The starting design is a 67-residue minibinder with three helices and a C-terminal tail, directed at a GNAT family N-acetyltransferase from Enterobacteriaceae. Its second and third helices lie against a helical region of the target, while the tail reaches along the target's strands. Every structure and outcome described here comes from computational prediction, and none has been measured.

Target sequence: MMDIKQRPLTKADLTFVMDELAAGARTGNFSNNFIDSRISKPFEKQIREMIRVRDTGKYTGHYFNIIARGTDGNRLGFIWLQDVIIDEQPGLELRVLCVSKRYRGNSIATAVLNNILEHYAERPFQAKCYAKSTQMIEMLKKRGVNVLNTAASGNMFLVRNASLHLPIIKSL

Starting binder: MSKKQMKLLEKIVEVAAKAYNGEITADEFFEQAEELRKDYPELTEEEYEQALDIAIFNAYADYVFYN

This is the structural model for those sequences.
Amino acid sequence: MMDIKQRPLTKADLTFVMDELAAGARTGNFSNNFIDSRISKPFEKQIREMIRVRDTGKYTGHYFNIIARGTDGNRLGFIWLQDVIIDEQPGLELRVLCVSKRYRGNSIATAVLNNILEHYAERPFQAKCYAKSTQMIEMLKKRGVNVLNTAASGNMFLVRNASLHLPIIKSL
Amino acid sequence: MSKKQMKLLEKIVEVAAKAYNGEITADEFFEQAEELRKDYPELTEEEYEQALDIAIFNAYADYVFYN
């Protein structure tokens, strides 16, 4: 069984993260617009700003970690969580969970997702999934994160909380 | 951010969500953002670019994938 750890994202990891996002865009796993440098450059700039603010000890509301193999620190993927308000309660949104293509098929995303959902079991939780992310959608549903609505594009919004009728709160 | 900058940001976020969902192209997104900017002539180029960057950051990573 692979030893999996998380560590905070650093500036040295940005090329890895941006390359993985571009790869996902090219395969249709998220918006094709992300391979457009007019989108990806500002995005990287904002991640750099988030890292800078976090490193001064200030609250950012973002939890952006590298998923690493414990034995050698090799990068396996990354995860991005954000503090959000869900039905007037502090909740958590999964924004990205990515495993590098090279390491897929090893249940890494499943292990990370289980850990997160267990660790934050007392908080409302939400995620947005592209229609093509059928495996992630099924993993979330199996763990009580249920589809609240489906956009015309087929993109799904999923929520886990104490009430199945909580209003949708746009993350910002 | 000023109140006007925040108001422009909110409008750009709505347009960015359309681009994220594939309803409009990236070119259409940037054209519409520039058109919205015209309603806020008192904002500097830097203030507009900041709002634009934040709107992109808000909209373009609202999904999950894995293996």
């Amino acid at each position: 069984m692979m030893d999996i750890k998380q560590r905070p994202l650093t500036k040295a990891d940005l090329t890895f993260v941006m390359d993985e996002l571009a790869a996902g865009a090219r395969t249709g796993n998220f918006s094709n617009n992300f391979i457009d440098s007019r989108i990806s450059k500002p995005f990287e700039k904002q991640i750099r700003e988030m890292i800078r603010v976090r490193d001064t000890g200030k609250y950012t509301g973002h939890y952006f970690n590298i998923i690493a193999r414990g034995t050698d620190g090799n990068r396996l993927g990354f995860i991005w969580l954000q503090d959000v308000i869900i039905d007037e309660q502090p909740g958590l949104e999964l924004r990205v969970l990515c495993v590098s293509k090279r390491y897929r098929g090893n249940s890494i995303a499943t292990a990370v997702l289980n850990n997160i959902l267990e660790h934050y079991a007392e908080r409302p939780f939400q995620a947005k999934c592209y229609a093509k992310s059928t495996q992630m959608i099924e993993m979330l549903k199996k763990r009580g994160v249920n589809v609240l609505n489906t956009a015309a594009s087929g993109n799904m919004f999923l929520v886990r909380n104490a009430s199945l009728h909580l209003p949708i709160i746009k993350s910002l | 951010m000023s109140k006007k900058q925040m108001k422009l940001l909110e409008k750009i976020v709505e347009v960015a969500a359309k681009a994220y969902n594939g309803e409009i192209t990236a070119d259409e997104f940037f054209e519409q953002a520039e058109e919205l900017r015209k309603d806020y002539p008192e904002l500097t180029e830097e203030e507009y670019e900041q709002a634009l960057d934040i709107a992109i950051f808000n909209a373009y990573a609202d999904y999950v994938f894995y293996n």

In the third helix, the binder's Phe57 nestles among the target's Phe43, Gln46, Ile47, His62 and Trp80. The binder's Phe29, Phe30 and Ile56 gather around target Ile39, and its Asp27 and Asp53 form salt bridges with target Arg38 and Lys45, respectively. Several binder backbone groups hydrogen-bond to target Arg95. Each variant is compared with the parent sequence, meaning the best design up to that point, and all substitutions are in the binder.

Leucine in place of Tyr66 is predicted to be neutral. Near the tip of the tail, the tyrosine rests on target Gln135 and Met136, whereas the leucine lies against Asn29 and Arg104. The tail seems able to trade one surface for another, and the parent sequence stays as it is.

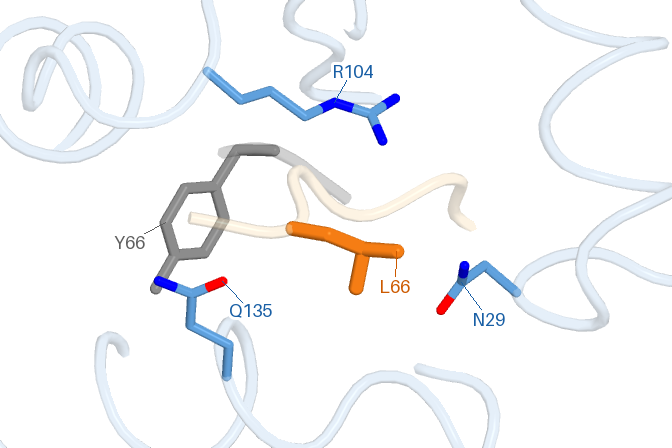
Leucine in place of Tyr66, with the old binder overlaid on the new pose: the old side chain is gray, the new one orange, and target Asn29, Arg104 and Gln135 blue. Dashes in these pictures mark polar contacts in a single prediction; a bond that most other predictions lack is treated as absent in the text.

The next variant has proline in place of both Tyr63 and Phe65, with phenylalanine in place of Tyr66, and is predicted to be deleterious. Proline has no amide hydrogen to donate, and position 63 loses its backbone pairing with target Arg95, although binder Asp62 takes that up. Position 65 gives up target Phe30 and Cys98, and Phe66 moves to Asn29 and Arg104. With the tail so rearranged, no one substitution can be blamed.

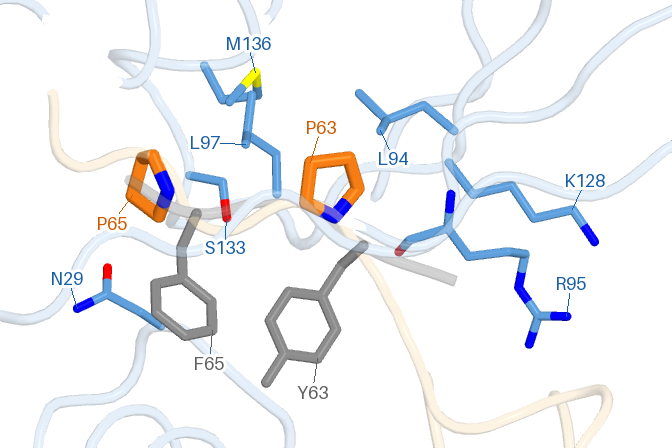
Prolines in place of Tyr63 and Phe65 near target Leu94, Arg95 and Met136, with the old binder overlaid on the new pose.

Tyrosine in place of Asp53 is predicted to be tolerated, without a gain. The salt bridge to target Lys45 and the contact with Gln46 disappear, and the ring settles against Pro42 and Lys45. Packing along the lysine may make up for the lost charge pair.

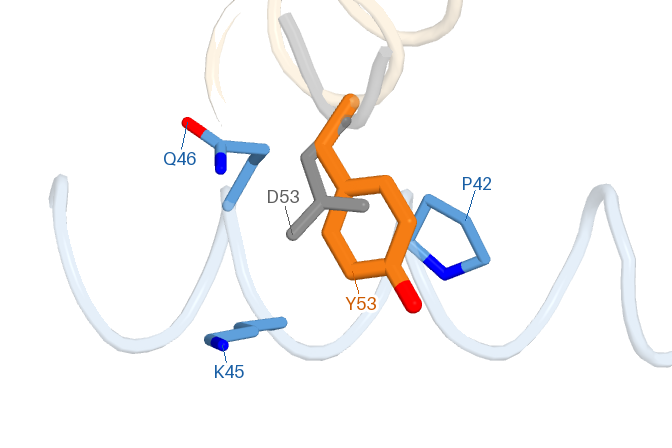
Tyrosine in place of Asp53, beside target Pro42, Lys45 and Gln46.

With phenylalanine in place of Ile56, the predicted effect is severely damaging. The isoleucine fits against target Ile39 and Pro42, but the variant cannot be placed reliably on the target. Both side chains are hydrophobic, so the likely trouble is the size and shape of the ring.

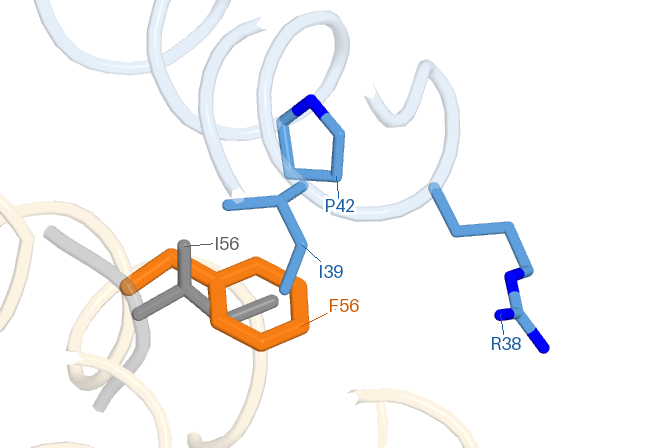
Phenylalanine in place of Ile56, with target Arg38, Ile39 and Pro42.

Methionine in place of Tyr20 comes out neutral in the prediction. It touches target Ser31 and Tyr130 as the tyrosine does, though the backbone hydrogen bond to Tyr130 is lost. An aromatic ring appears optional at this spot in the first helix.

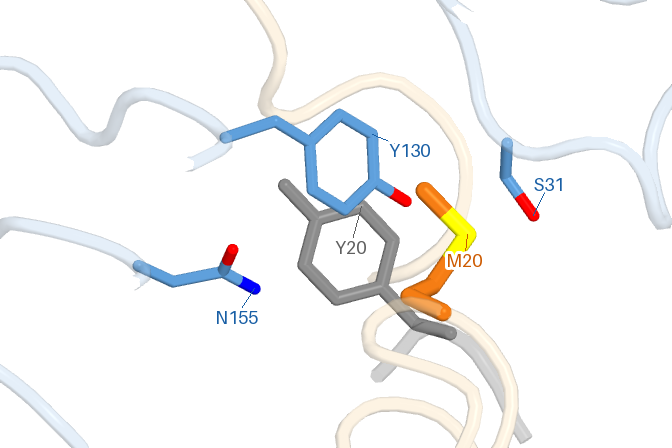
Methionine in place of Tyr20, near target Ser31, Tyr130 and Asn155.

Threonine in place of Phe30, isoleucine in place of Tyr60 and asparagine in place of Asp62 are together predicted to be strongly deleterious. In the parent sequence, Phe30 covers target Arg38 and Ile39, Tyr60 meets Asn33 and Ile39, and Asp62 only grazes the target. The variant has no dependable binding mode. Stripping both rings from around Ile39 could be responsible, but the effects cannot be separated.

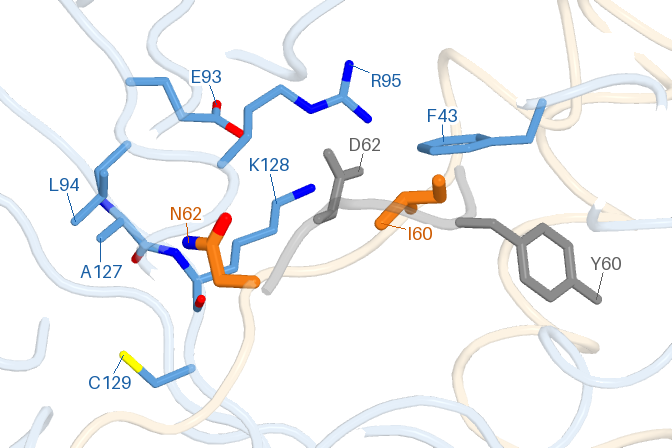
Asparagine in place of Asp62 and isoleucine in place of Tyr60, overlaid on the earlier pose near target Phe43, Arg95 and Lys128.

Phenylalanine in place of Tyr63 is predicted to be tolerated, and the starting design remains the parent sequence. The backbone still pairs with target Arg95, while the ring, now without its hydroxyl, leaves Tyr130 for the nonpolar Phe30 and Val96. The hydroxyl seems dispensable.

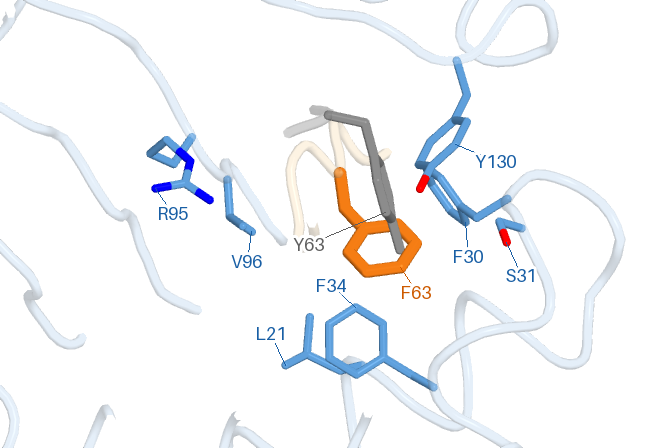
Phenylalanine in place of Tyr63, among target Phe30, Arg95, Val96 and Tyr130.

Another variant combines phenylalanine in place of Tyr20, proline in place of Tyr63 and phenylalanine in place of Tyr66, and is predicted to be advantageous. Phe20 keeps its contact with target Ser31, and Phe66 lies against Arg104. Pro63 exchanges backbone pairing with Arg95 for packing against Leu94, Lys128 and Met136, a largely nonpolar surface that suits its compact ring. Binder Tyr60 also shifts from target Asn33 and Ile39 toward Leu21, Arg95 and Val96.

The earlier variant with Pro63 and Phe66 kept Tyr20 and carried Pro65, so either difference could explain the contrasting outcomes. All three substitutions enter the parent sequence.

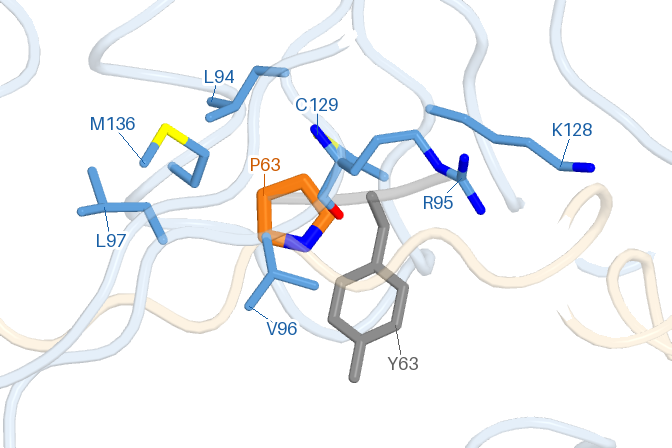
Proline in place of Tyr63 near target Leu94, Lys128 and Met136, with the old binder overlaid on the new pose.

Leucine in place of Phe30 is predicted to be beneficial. The smaller side chain stays on target Arg38 but lets go of Ile39. Meanwhile, binder Ile56 reaches target Phe43, Ala61 meets Arg95, and Pro63 trades Lys128 for Cys129. Less bulk on the second helix may let the rest of the binder seat more closely. Leu30 is carried forward.

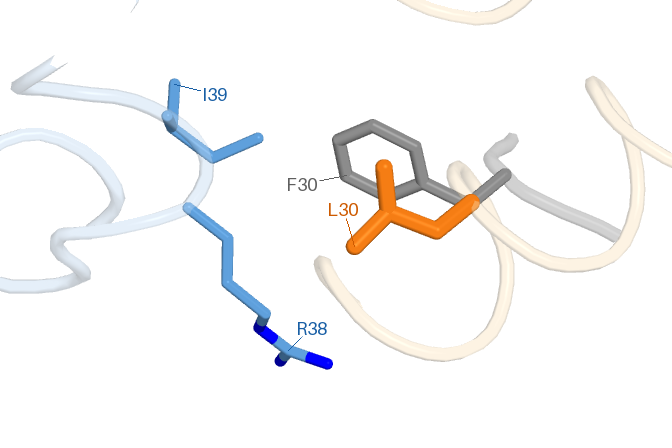
Leucine in place of Phe30, beside target Arg38 and Ile39.

For lysine in place of Asn21, phenylalanine in place of Pro63 and proline in place of Phe65, the prediction is heavily damaging. Lys21 only brushes target Tyr130, where the asparagine was packed. Phe63 turns from the patch around Leu94 and Met136 toward Leu21 and Phe30. Pro65 touches only Leu97, whereas Phe65 has come to lie among Ala109, Thr110, Gln135, Met136 and Met139 in the parent sequence. Binder Asp62 also loses its backbone pairing with target Arg95, so the cost may be spread along the tail.

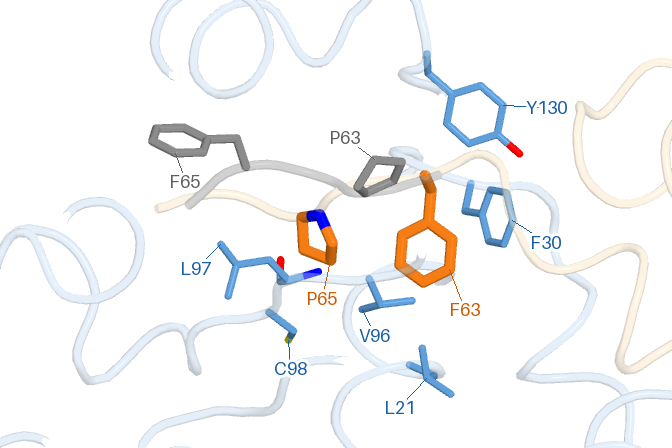
Phenylalanine in place of Pro63 and proline in place of Phe65 near target Phe30, Val96 and Leu97, with the old binder overlaid on the new pose.

Histidine in place of Ile56, methionine in place of Ala59 and lysine in place of Pro63 are predicted to be highly deleterious as a set. No credible complex emerges. Ile56 and Pro63 both occupy largely nonpolar sites, where polar or charged groups plausibly fit badly. Ala59 scarcely reaches target Arg95, and the part played by methionine is unknown.

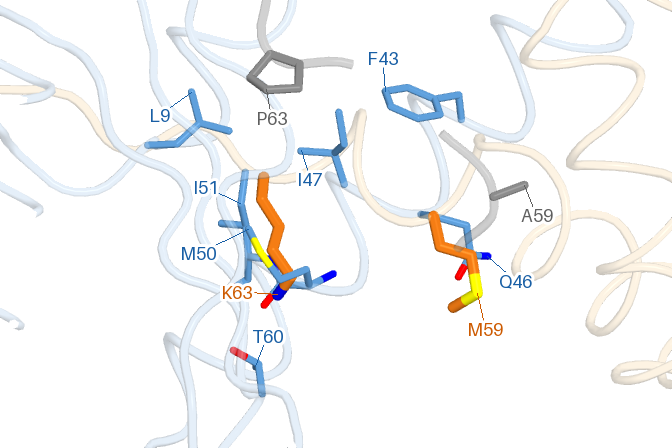
Lysine in place of Pro63 and methionine in place of Ala59, overlaid on the earlier pose with target Phe43, Gln46, Ile47 and Met50.

A variant with serine in place of Ala19, aspartate in place of Leu30 and isoleucine in place of Phe57 is predicted to be very damaging. Its position on the target is uncertain. In the parent sequence, the Ala19 backbone bonds to target Asn33, Leu30 rests on Arg38, and Phe57 fills the pocket by Phe43 and Trp80. Losing that ring is a reasonable suspect, though this variant does not isolate it.

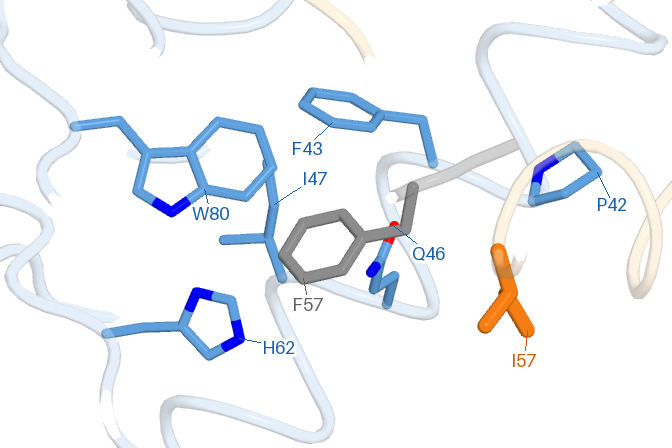
Isoleucine in place of Phe57, with target Phe43, Ile47, His62 and Trp80.

Asparagine in place of Phe57, on its own, is predicted to be severely deleterious. Again the binder finds no well-defined placement. A small polar amide is unlikely to replace a ring enclosed by target Phe43, Ile47, His62 and Trp80, which suggests that this pocket anchors the interface.

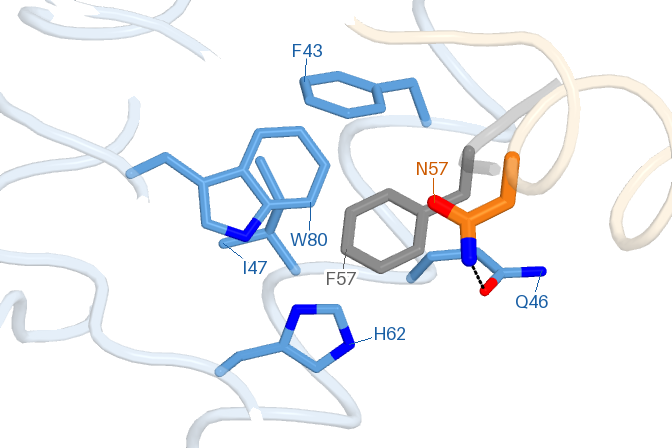
Asparagine in place of Phe57, with target Phe43, Gln46, Ile47, His62 and Trp80.

The combination of tryptophan in place of Phe29, methionine in place of Ile56 and aspartate in place of Tyr60 is predicted to be strongly damaging. The modelled complex is too uncertain to give new contacts. Phe29 and Ile56 both lean on target Ile39, while Tyr60 lies among Phe34, Phe43 and Val96. Crowding near Ile39 and a charge in hydrophobic surroundings are both possible causes.

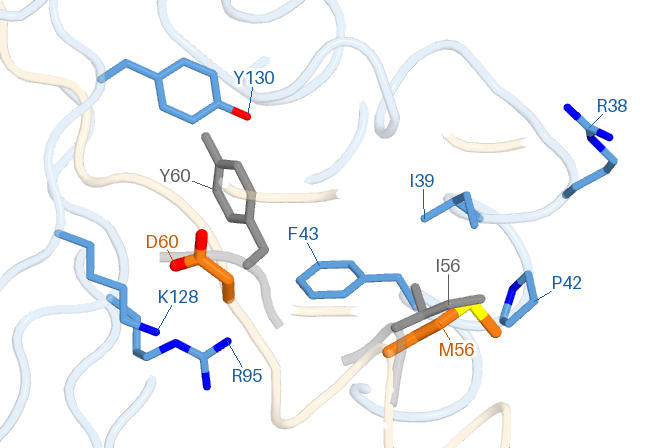
Aspartate in place of Tyr60 and methionine in place of Ile56, near target Ile39, Pro42, Phe43 and Arg95.

Tyrosine in place of Phe29 is predicted to be deleterious. Either ring contacts target Ile39, and the only listed loss is between binder Ala61 and target Arg95. The added hydroxyl may be awkward to accommodate, but the contacts do not really explain the result.

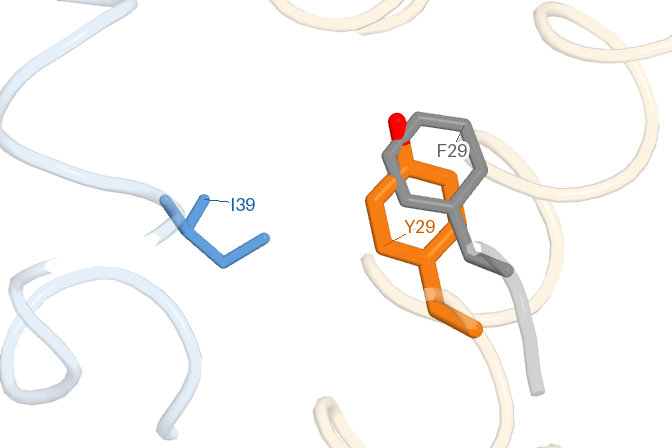
Tyrosine in place of Phe29, beside target Ile39.

Alanine in place of Tyr60 is predicted to be advantageous. It gives up target Phe34 and Val96 but retains Phe43 and the backbone hydrogen bond to Arg95. Binder Asp62 now lies against target Phe30 and bonds to the Ser31 backbone, and Pro63 regains Lys128, although Ala19 loses its bond to Asn33. Removing the ring seems to make room for the tail to settle, without introducing a charge. Ala60 joins the parent sequence.

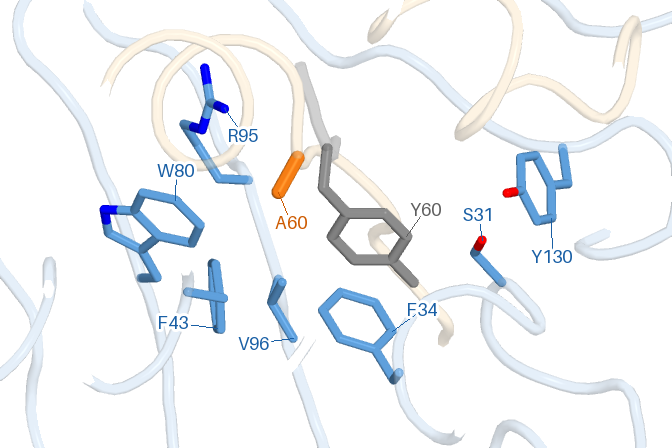
Alanine in place of Tyr60, among target Phe34, Phe43, Trp80, Arg95 and Val96.

The prediction for alanine in place of Glu31 is neutral. Neither side chain makes lasting contact with the target, which probably explains the indifference. Binder Asn67 loses a backbone bond to target Asn106 at no apparent cost, and Glu31 stays.

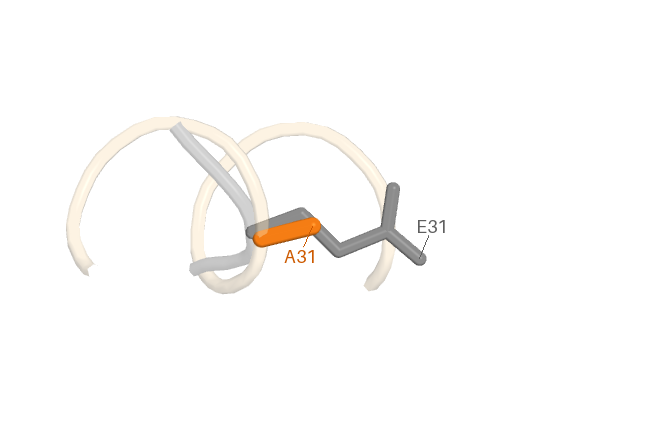
Alanine in place of Glu31, with no target residue close enough to be drawn.

Glutamate in place of Gln50, glycine in place of Asp62 and proline in place of Phe65 are jointly predicted to be tolerated. Position 50 stays clear of the target. Gly62 loses the aspartate's packing and its bonds to target Ser31 and Arg95, and Pro65 touches Leu97 and Met136 instead of the broader site under Phe65. The contacts do not explain why these losses cost so little, but Pro65 is evidently not always harmful. The parent sequence is unchanged.

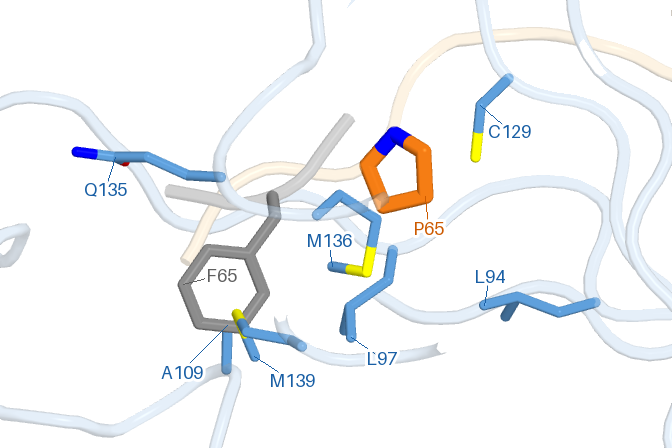
Proline in place of Phe65, near target Leu97, Ala109, Met136 and Met139.

Serine in place of Ala19 is predicted to be beneficial. The alanine by now only skims target Ser31 and Asn33, whereas the serine hydrogen-bonds to Asn33, and binder Phe66 gains contact with target Phe30. A small hydroxyl suits this polar neighbor. The result also suggests that the earlier variant containing Ser19 suffered from its other substitutions, although the parent sequence has changed since. Ser19 is kept.

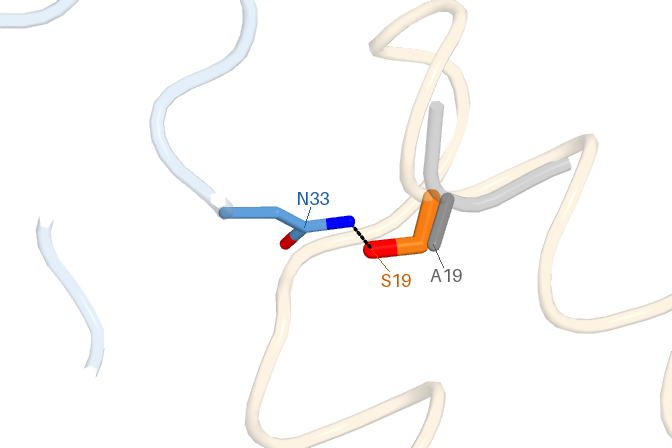
Serine in place of Ala19, beside target Asn33.

This is the best design overall, predicted to be far better than the start and with a confidently modelled interface. It carries Ser19, Phe20, Leu30, Ala60, Pro63 and Phe66.

Final binder: MSKKQMKLLEKIVEVAAKSFNGEITADEFLEQAEELRKDYPELTEEEYEQALDIAIFNAAADPVFFN

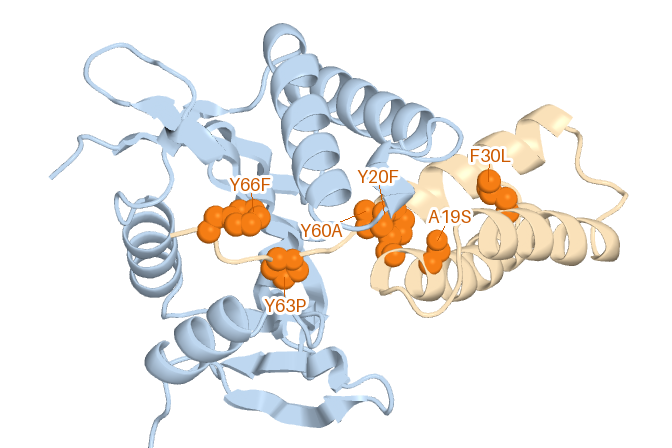
The final complex, with the target pale blue, the binder pale orange and the side chains that differ from the start as orange spheres.

Against this target, the predictions favor a hydrophobic center with carefully sized side chains. Binder Phe57 fills the pocket formed by target Phe43, Ile47, His62 and Trp80, flanked by binder Ile56 and Phe29 on target Ile39. Less bulk is preferred nearby, with leucine at binder position 30 and alanine at 60, and serine at 19 supplies a hydrogen bond to target Asn33.

In the tail, the favored arrangement has backbone hydrogen bonds to target Arg95 and Pro63 against target Leu94 and Met136, though that proline's benefit appears only in combination. Binder positions 20, 31, 53 and 66 look more forgiving. The predictions argue against a small polar residue at 57, a bulky ring at 56 and a hydroxyl on the ring at 29, and less conclusively against charges at 60 and 63.